# A nanobody against a bacterial ferritin-like protein

An arginine on a loop beside a group of helices was the most distinctive residue of this site, offering both a positive charge and a long side chain to rest against. It belonged to the target, a bacterial ferritin-like domain-containing protein, and the binder was a nanobody of 120 residues. All structures and effects on binding described here came from calculation, not experiment.

Target sequence: MPANSLNDLFRHGLGDIYDAEQQILAVLDQMETETADETIRNRVRKHRDETEQQIQNLERCFELLSAQAPRVQCAAIRGLRDEKRAFQQENPSEQALEVFNLDAANKTEHYEIASYRGLIDQARALGQDDIRRLLEQNLRQEEEMSRWIEEHQPQVLERMQGGTRPRR

Starting nanobody: EVQLVESGGGLVQPGGSLRLSCAASGFTFTRYYMAWFRQAPGKEREFVAESGYRRKAVYGASVVGRFTMSRDDSKNTVYLQMNSLRAEDTAVYYCAARDFFSGYDEYDYWGQGTLVTVSS

Predicted starting complex, target first:
């Protein structure tokens, strides 16, 4: 359906991020099983719970609009998942996969951050204050996760340098 | 092996109700959108409803307000409660499954269908 009004664009964008969060939930489930580091695994599990809450907040947004979610697939997240699949087919080391996954997770967070900021601006322009507040809750969690990832990347990079030392 | 097995079809009068079931096996049920489609004779297959794990269902325009989809994740089963049935709802109803990364037109698995006939 063509997006001919700000309301149409807004509803389409809500549908896009709604699909994205469901794809991300599946990626987080997989990342949890692949992560040996307990600190990272615990944060991934926490973020999975946050993502579940974000999906519920988005469903609340559709309720406030008296609408059901449009059937939209987020191509961006599918693309990130395809990149991970291609990397895994190269049989990376555990350490290389940890670095790749944190980097990919942060790319995902920045996509979400940009998306929520745009939707918040649209909600404000449309006078949709209750929806704006729900989207702001989601945005804060994504910002916190991105900061956490960026603060913990140096430790993972150091491990890979130690873990990539030649083996006989 | 993946299996989707529909049941609950039958003959019903206009204005009546019917409940369809689809039992799923062979895949991680909570990682899949489950959907209902229908196909009337001589027509293209039509989207009826879809629900992801712990998500609100979405419905096709022709059935919204009359049909309700639900999931029982403990039994790997989805249901379609069909109320206020009309002659136009006569079709073979199919259960389908797609993972979260597949598009809305990229269903991986399909059942064999269950016939619903709405006739006086």

Residues are numbered sequentially along each chain, without an antibody numbering scheme. The arginine was target R71, touched at the start by binder F47, V58, Y104 and Y107. The binder's CDR2 loop faced the acidic target residues E52, E59 and E63, while F101 in CDR3 lay against target Q23, A26, V27 and R81. Each mutant was built from the best design so far and compared with it.

## The R71 loop and CDR3

Y104P, in CDR3, was predicted to stabilize the complex greatly. The tyrosine had rested on target R71 and made a backbone hydrogen bond to it. Proline kept both interactions and also reached V72. Binder E50 gained a salt bridge to R71, although binder R98 came close to that like charge. The rigid proline ring may have held CDR3 in a shape that suited the target loop. This mutant became the best design so far.

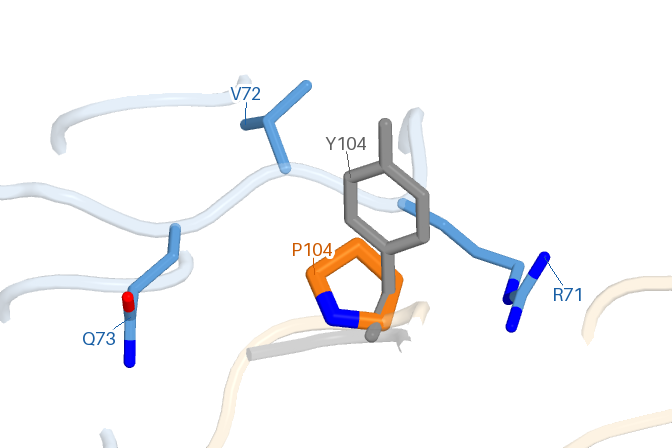
Y104P beside target R71, V72 and Q73, with the old side chain gray, the new one orange and target residues blue. Only one of the repeated predictions is pictured each time, with dashes for its possible hydrogen bonds; the text follows the consensus of the predictions, so the two can differ.

With R31L, Y59M, F100A and F101Y together, computed binding went down sharply. Leucine in CDR1 gave up a salt bridge to target D29, whereas methionine in CDR2 retained the backbone hydrogen bond to Q68. Position 100 only grazed the target before and after. Y101 left the Q23, A26 and V27 patch for R78, D82 and R85. Uncovering that patch was a plausible cost, though the edits could not be judged separately.

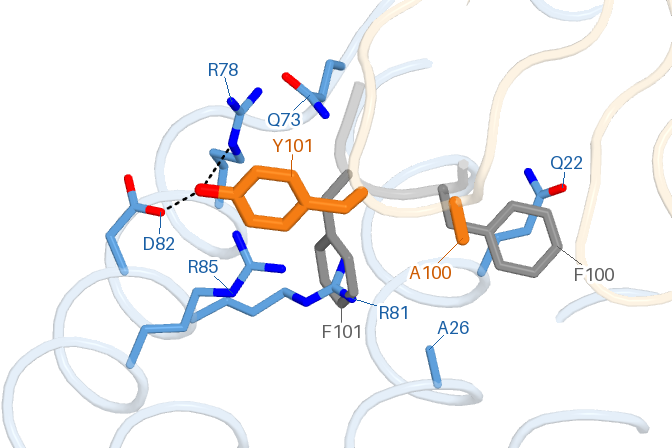
F101Y and F100A with target Q22, A26, Q73, R78, R81, D82 and R85.

The mutant carrying E50H and F100L ranked far lower. The calculation could not place it reliably on the target, so its contacts were unknown. Histidine removed the CDR2 negative charge that had paired with target R71, a possible cause, but the leucine might also have contributed.

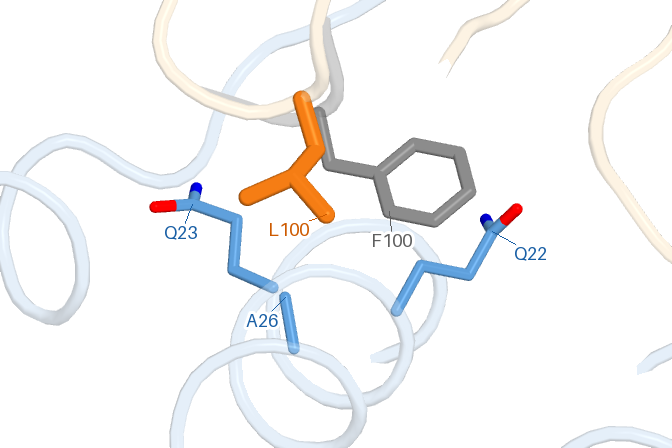
F100L laid onto the earlier design's pose, near target Q22, Q23 and A26.

D99E, in CDR3, was predicted to be harmful. The aspartate had no consistent target contact, and the longer glutamate merely brushed R81, forming no salt bridge. Binder Y33 also stopped packing against target Q22, which suggested a small shift in fit with little in return.

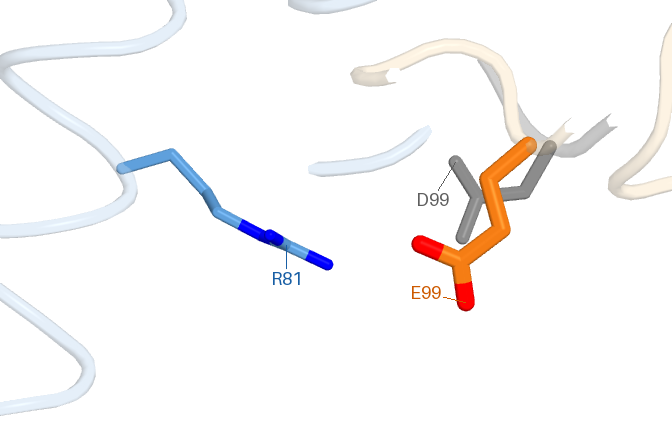
D99E and target R81.

F101L was strongly disfavored by the calculation. Leucine still touched target A26 and R81, but lost Q23 and V27, and a backbone hydrogen bond moved from R78 to R81. Binder V58 also lost contact with target A69. A branched aliphatic side chain apparently could not cover this surface as the broad, flat phenyl ring did.

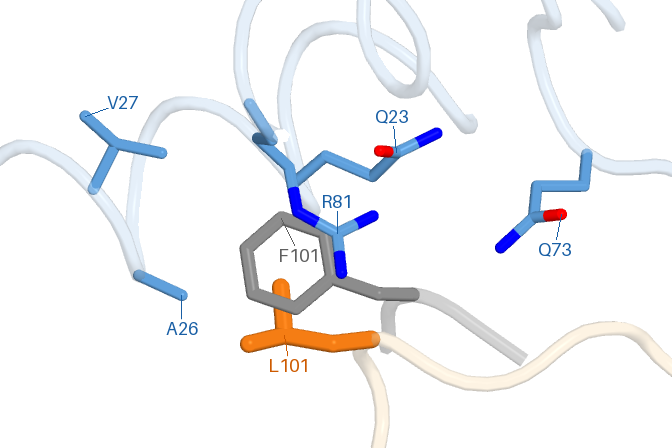
F101L among target Q23, A26, V27, Q73 and R81.

Combining F100H and P104S was predicted to destabilize the complex severely. No dependable binding arrangement emerged. Serine removed the ring that had rested on target R71 and V72 and probably loosened CDR3, but its effect could not be separated from that of the more polar histidine at 100.

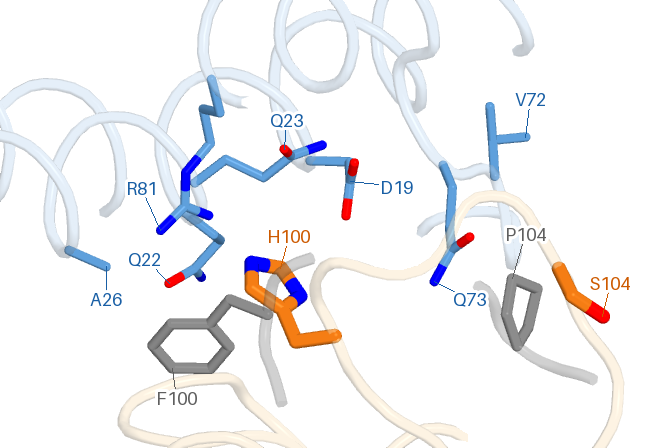
F100H and P104S with target D19, Q22, Q23, A26, V72, Q73 and R81.

## CDR2 and the helical face

K56Y with F101L ranked lower. In CDR2, the lysine's salt bridge to target E63 gave way to tyrosine packing on Y18, E59 and F62, with hydrogen bonds to the backbone of A67 and A69. L101 again missed V27, and binder R55 lost its links to target E52 and I55. The drop was milder than with F101L alone, so the tyrosine may have compensated in part.

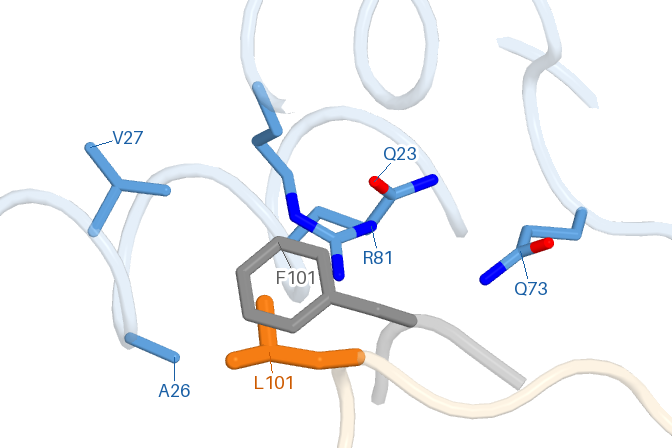
F101L with target Q23, A26, V27, Q73 and R81.

Computed binding also went down with R55P and V58A, both in CDR2. Proline gave up the arginine's packing on target Q22 and I55 and its salt bridge to E52. Alanine touched Q68 but, being shorter than valine, no longer reached A69 or R71. Binder K56 lost its backbone hydrogen bond to E59, and new contacts from binder R31 and Y53 apparently did not repay these losses.

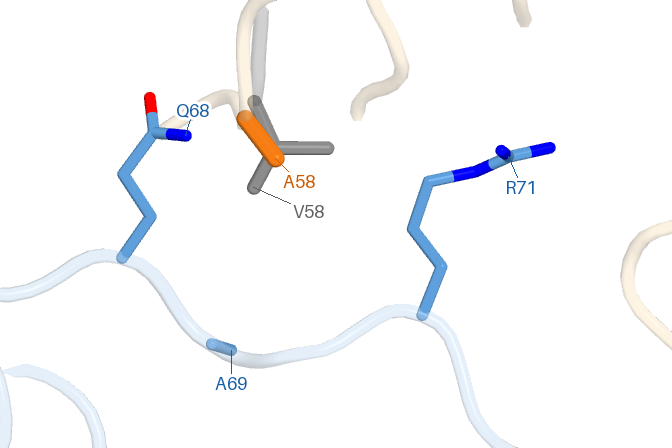
V58A beside target Q68, A69 and R71.

The calculation disfavored the combination of Y33K, K56R, V58S and F101Y. K33 in CDR1 formed a salt bridge with target D19 but let go of Q22, while R56 kept the bridge to E63. The small, polar S58 only skimmed the R71 loop, and binder E50 lost its bridge to R71. This time Y101 stayed on A26 and V27, though not Q23. Packing was thinner in several places, with no single edit clearly responsible.

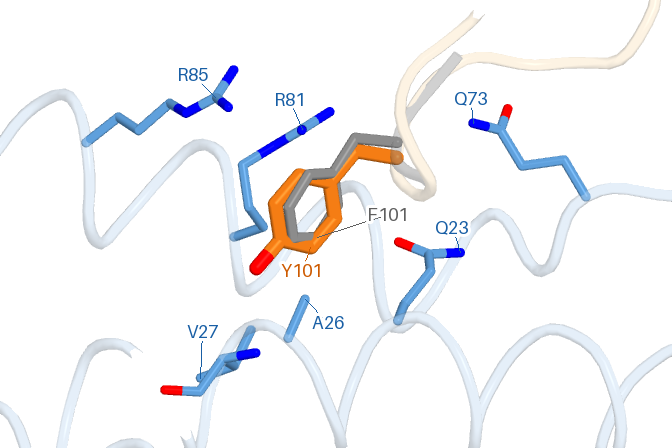
F101Y with target Q23, A26, V27, Q73, R81 and R85.

## The surface around A26 and R81

Together, V58H, F100Q, F101D and G103N were predicted to be very harmful. H58 stayed against the R71 loop, Q100 made only glancing contact, and N103 added a hydrogen bond to target R78. D101 formed a salt bridge with R81 but abandoned Q23, A26 and V27. The new polar links seemed a poor exchange for buried nonpolar surface.

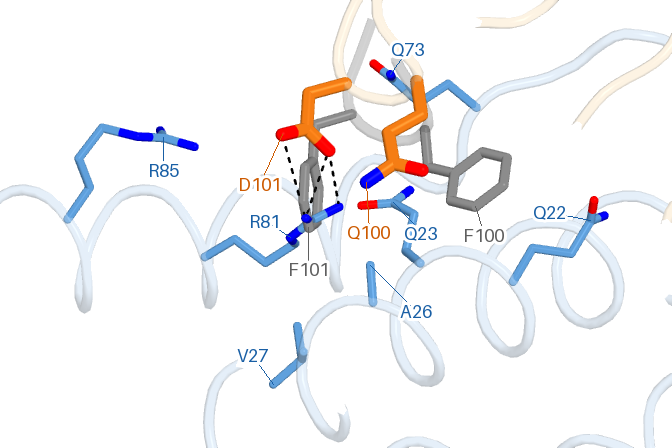
F101D and F100Q with target Q22, Q23, A26, V27, Q73, R81 and R85.

F101S alone sent computed binding far down. Serine retained the backbone hydrogen bond to target Q73, but lost the one to R78 and all of the ring's packing. With no other edit to share the blame, this was direct support for a large hydrophobic side chain at 101.

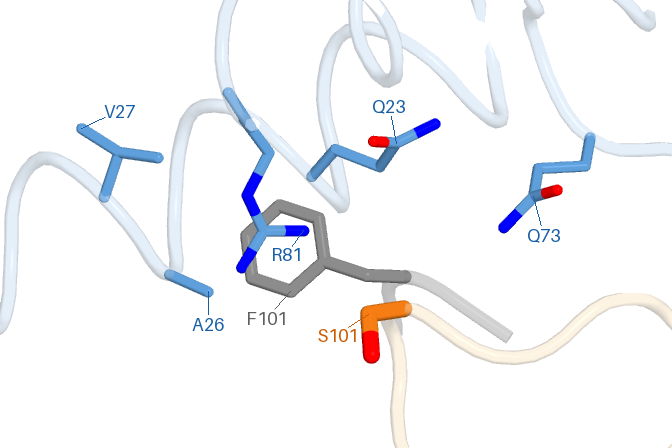
F101S with target Q23, A26, V27, Q73 and R81.

## Q22 and the surrounding charges

The mutant with T30R, R55I, D99E and F100V ranked higher. R30 in CDR1 reached target D29 for a salt bridge, despite lying near R48. Binder I55 preserved the packing on target Q22 and I55 that proline had lost, and binder R54 took over the bridge to E52. The compact V100 settled against Q22, which phenylalanine had only brushed. E99 now formed a salt bridge with R81, so the effect of D99E, harmful alone in the prediction, seemed to depend on its neighbors. All four edits were carried forward.

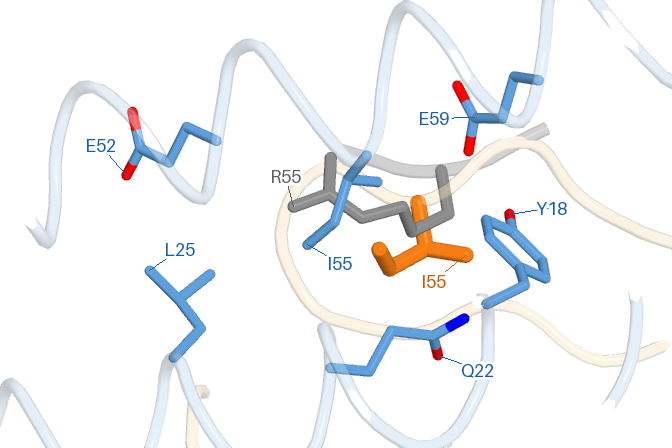
Binder R55I with target Y18, Q22, L25, E52, I55 and E59.

Adding Y33H and G103R was predicted to stabilize the complex further. Histidine kept the hydrogen bond to target Q22 without the tyrosine's packing. Arginine laid its long side chain against Q73, which glycine had scarcely touched. However, binder S102 lost its backbone hydrogen bond to Q73, and binder E106 its salt bridge to R78, so the contacts did not readily explain the gain. This mutant became the best design so far.

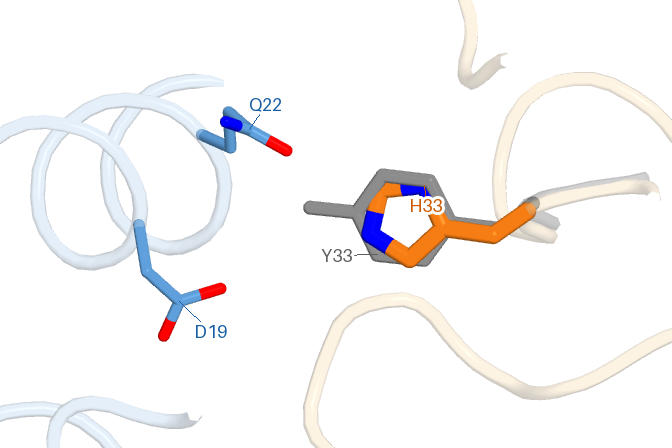
Y33H beside target D19 and Q22.

R30Y, Y53T, I55F and S102Y together were heavily disfavored by the calculation. Y30 and T53 made no lasting target contact, and Y102 remained as peripheral as serine. F55 added packing on target L25, but binder E99 lost its bridge to R81 and binder R103 left Q73. The added aromatic bulk may have disturbed the seating of CDR3.

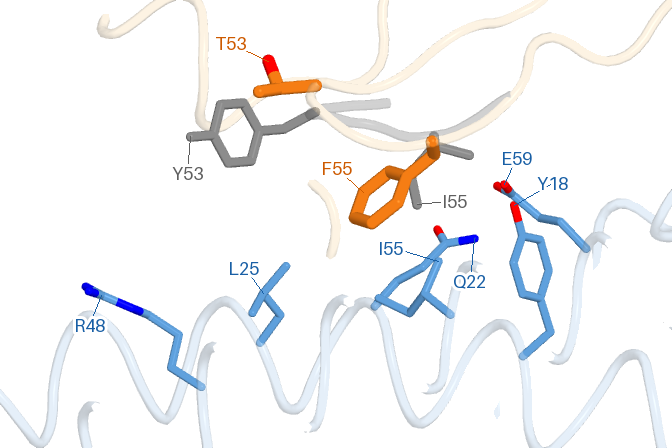
Binder I55F and Y53T with target Y18, Q22, L25, R48, I55 and E59.

R30S was predicted to be harmless, ranking about the same. Serine lost the salt bridge to target D29, suggesting that this bridge had contributed little, as is common for charge pairs exposed to water. The best design so far kept its arginine.

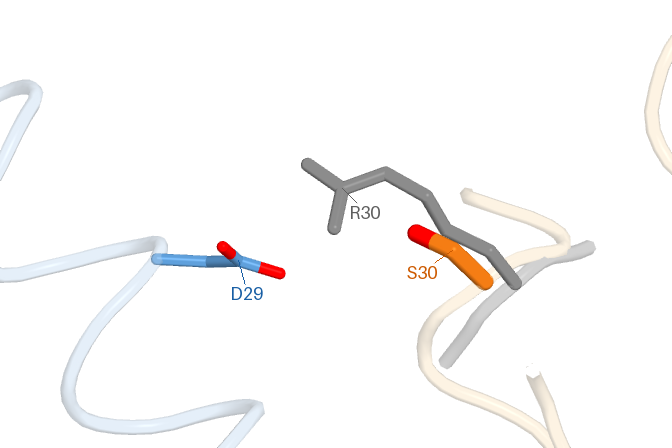
R30S and target D29.

With K56D, Y59L, V100F and F101Y, computed binding fell steeply. The mutant had no trustworthy position on the target. Aspartate would have brought a negative charge toward target E59 and E63, and adjacent rings at 100 and 101 might have crowded the helix, but neither explanation was tested alone.

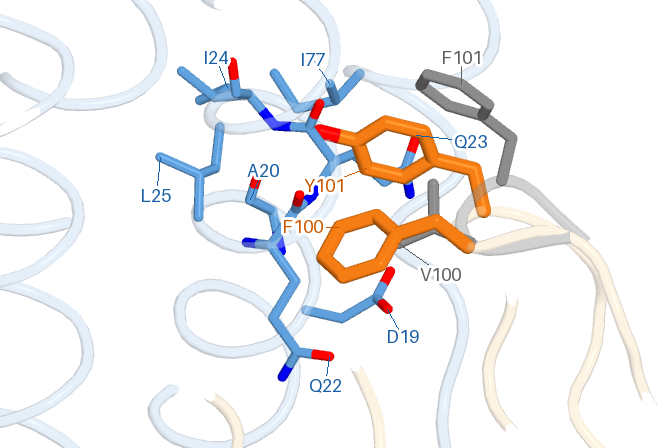
F101Y and V100F laid onto the earlier design's pose, with target D19, A20, Q22, Q23, I24, L25 and I77.

## The whole interface

The best design overall carried T30R, Y33H, R55I, D99E, F100V, G103R and Y104P. It ranked far higher than the starting nanobody, and its interface was predicted with confidence.

Final nanobody: EVQLVESGGGLVQPGGSLRLSCAASGFTFRRYHMAWFRQAPGKEREFVAESGYRIKAVYGASVVGRFTMSRDDSKNTVYLQMNSLRAEDTAVYYCAAREVFSRPDEYDYWGQGTLVTVSS

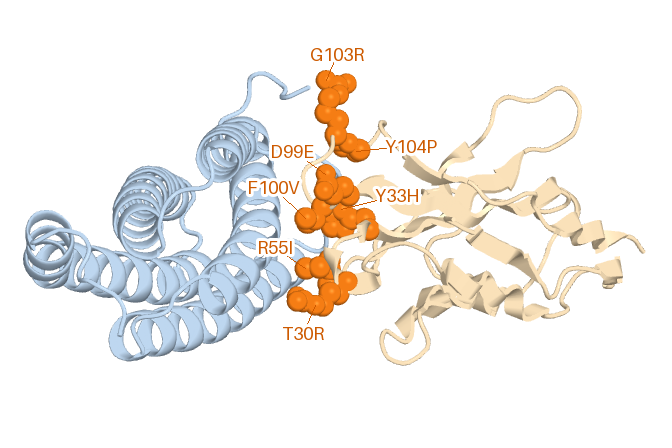
The final complex, with the target pale blue, the binder pale orange and side chains that differ from the start as orange spheres.

The predictions most clearly favored two features of CDR3: phenylalanine at 101, covering target Q23, A26, V27 and R81, and proline at 104, against R71 and V72. Binder F47, E50, V58 and Y107 completed the surroundings of R71 with packing, a counter-charge and a hydrogen bond.

On evidence from combined edits, the calculation also favored branched hydrophobic side chains at binder 55 and 100, a hydrogen-bonding histidine at 33 facing target Q22, and a long side chain at 103 against Q73. Complementary charges lined the interface, with binder R54 at E52, K56 at E63 and E99 at R81, although E99 was disfavored when introduced alone. The charge at 30 appeared dispensable.

The clearest thing to avoid was a smaller or polar residue at 101, and even tyrosine there appeared only in lower-ranked mutants. With less certainty, the predictions argued against removing the charge at 50, shrinking 58, placing proline at 55 or turning an acid at 56 toward the target's glutamates.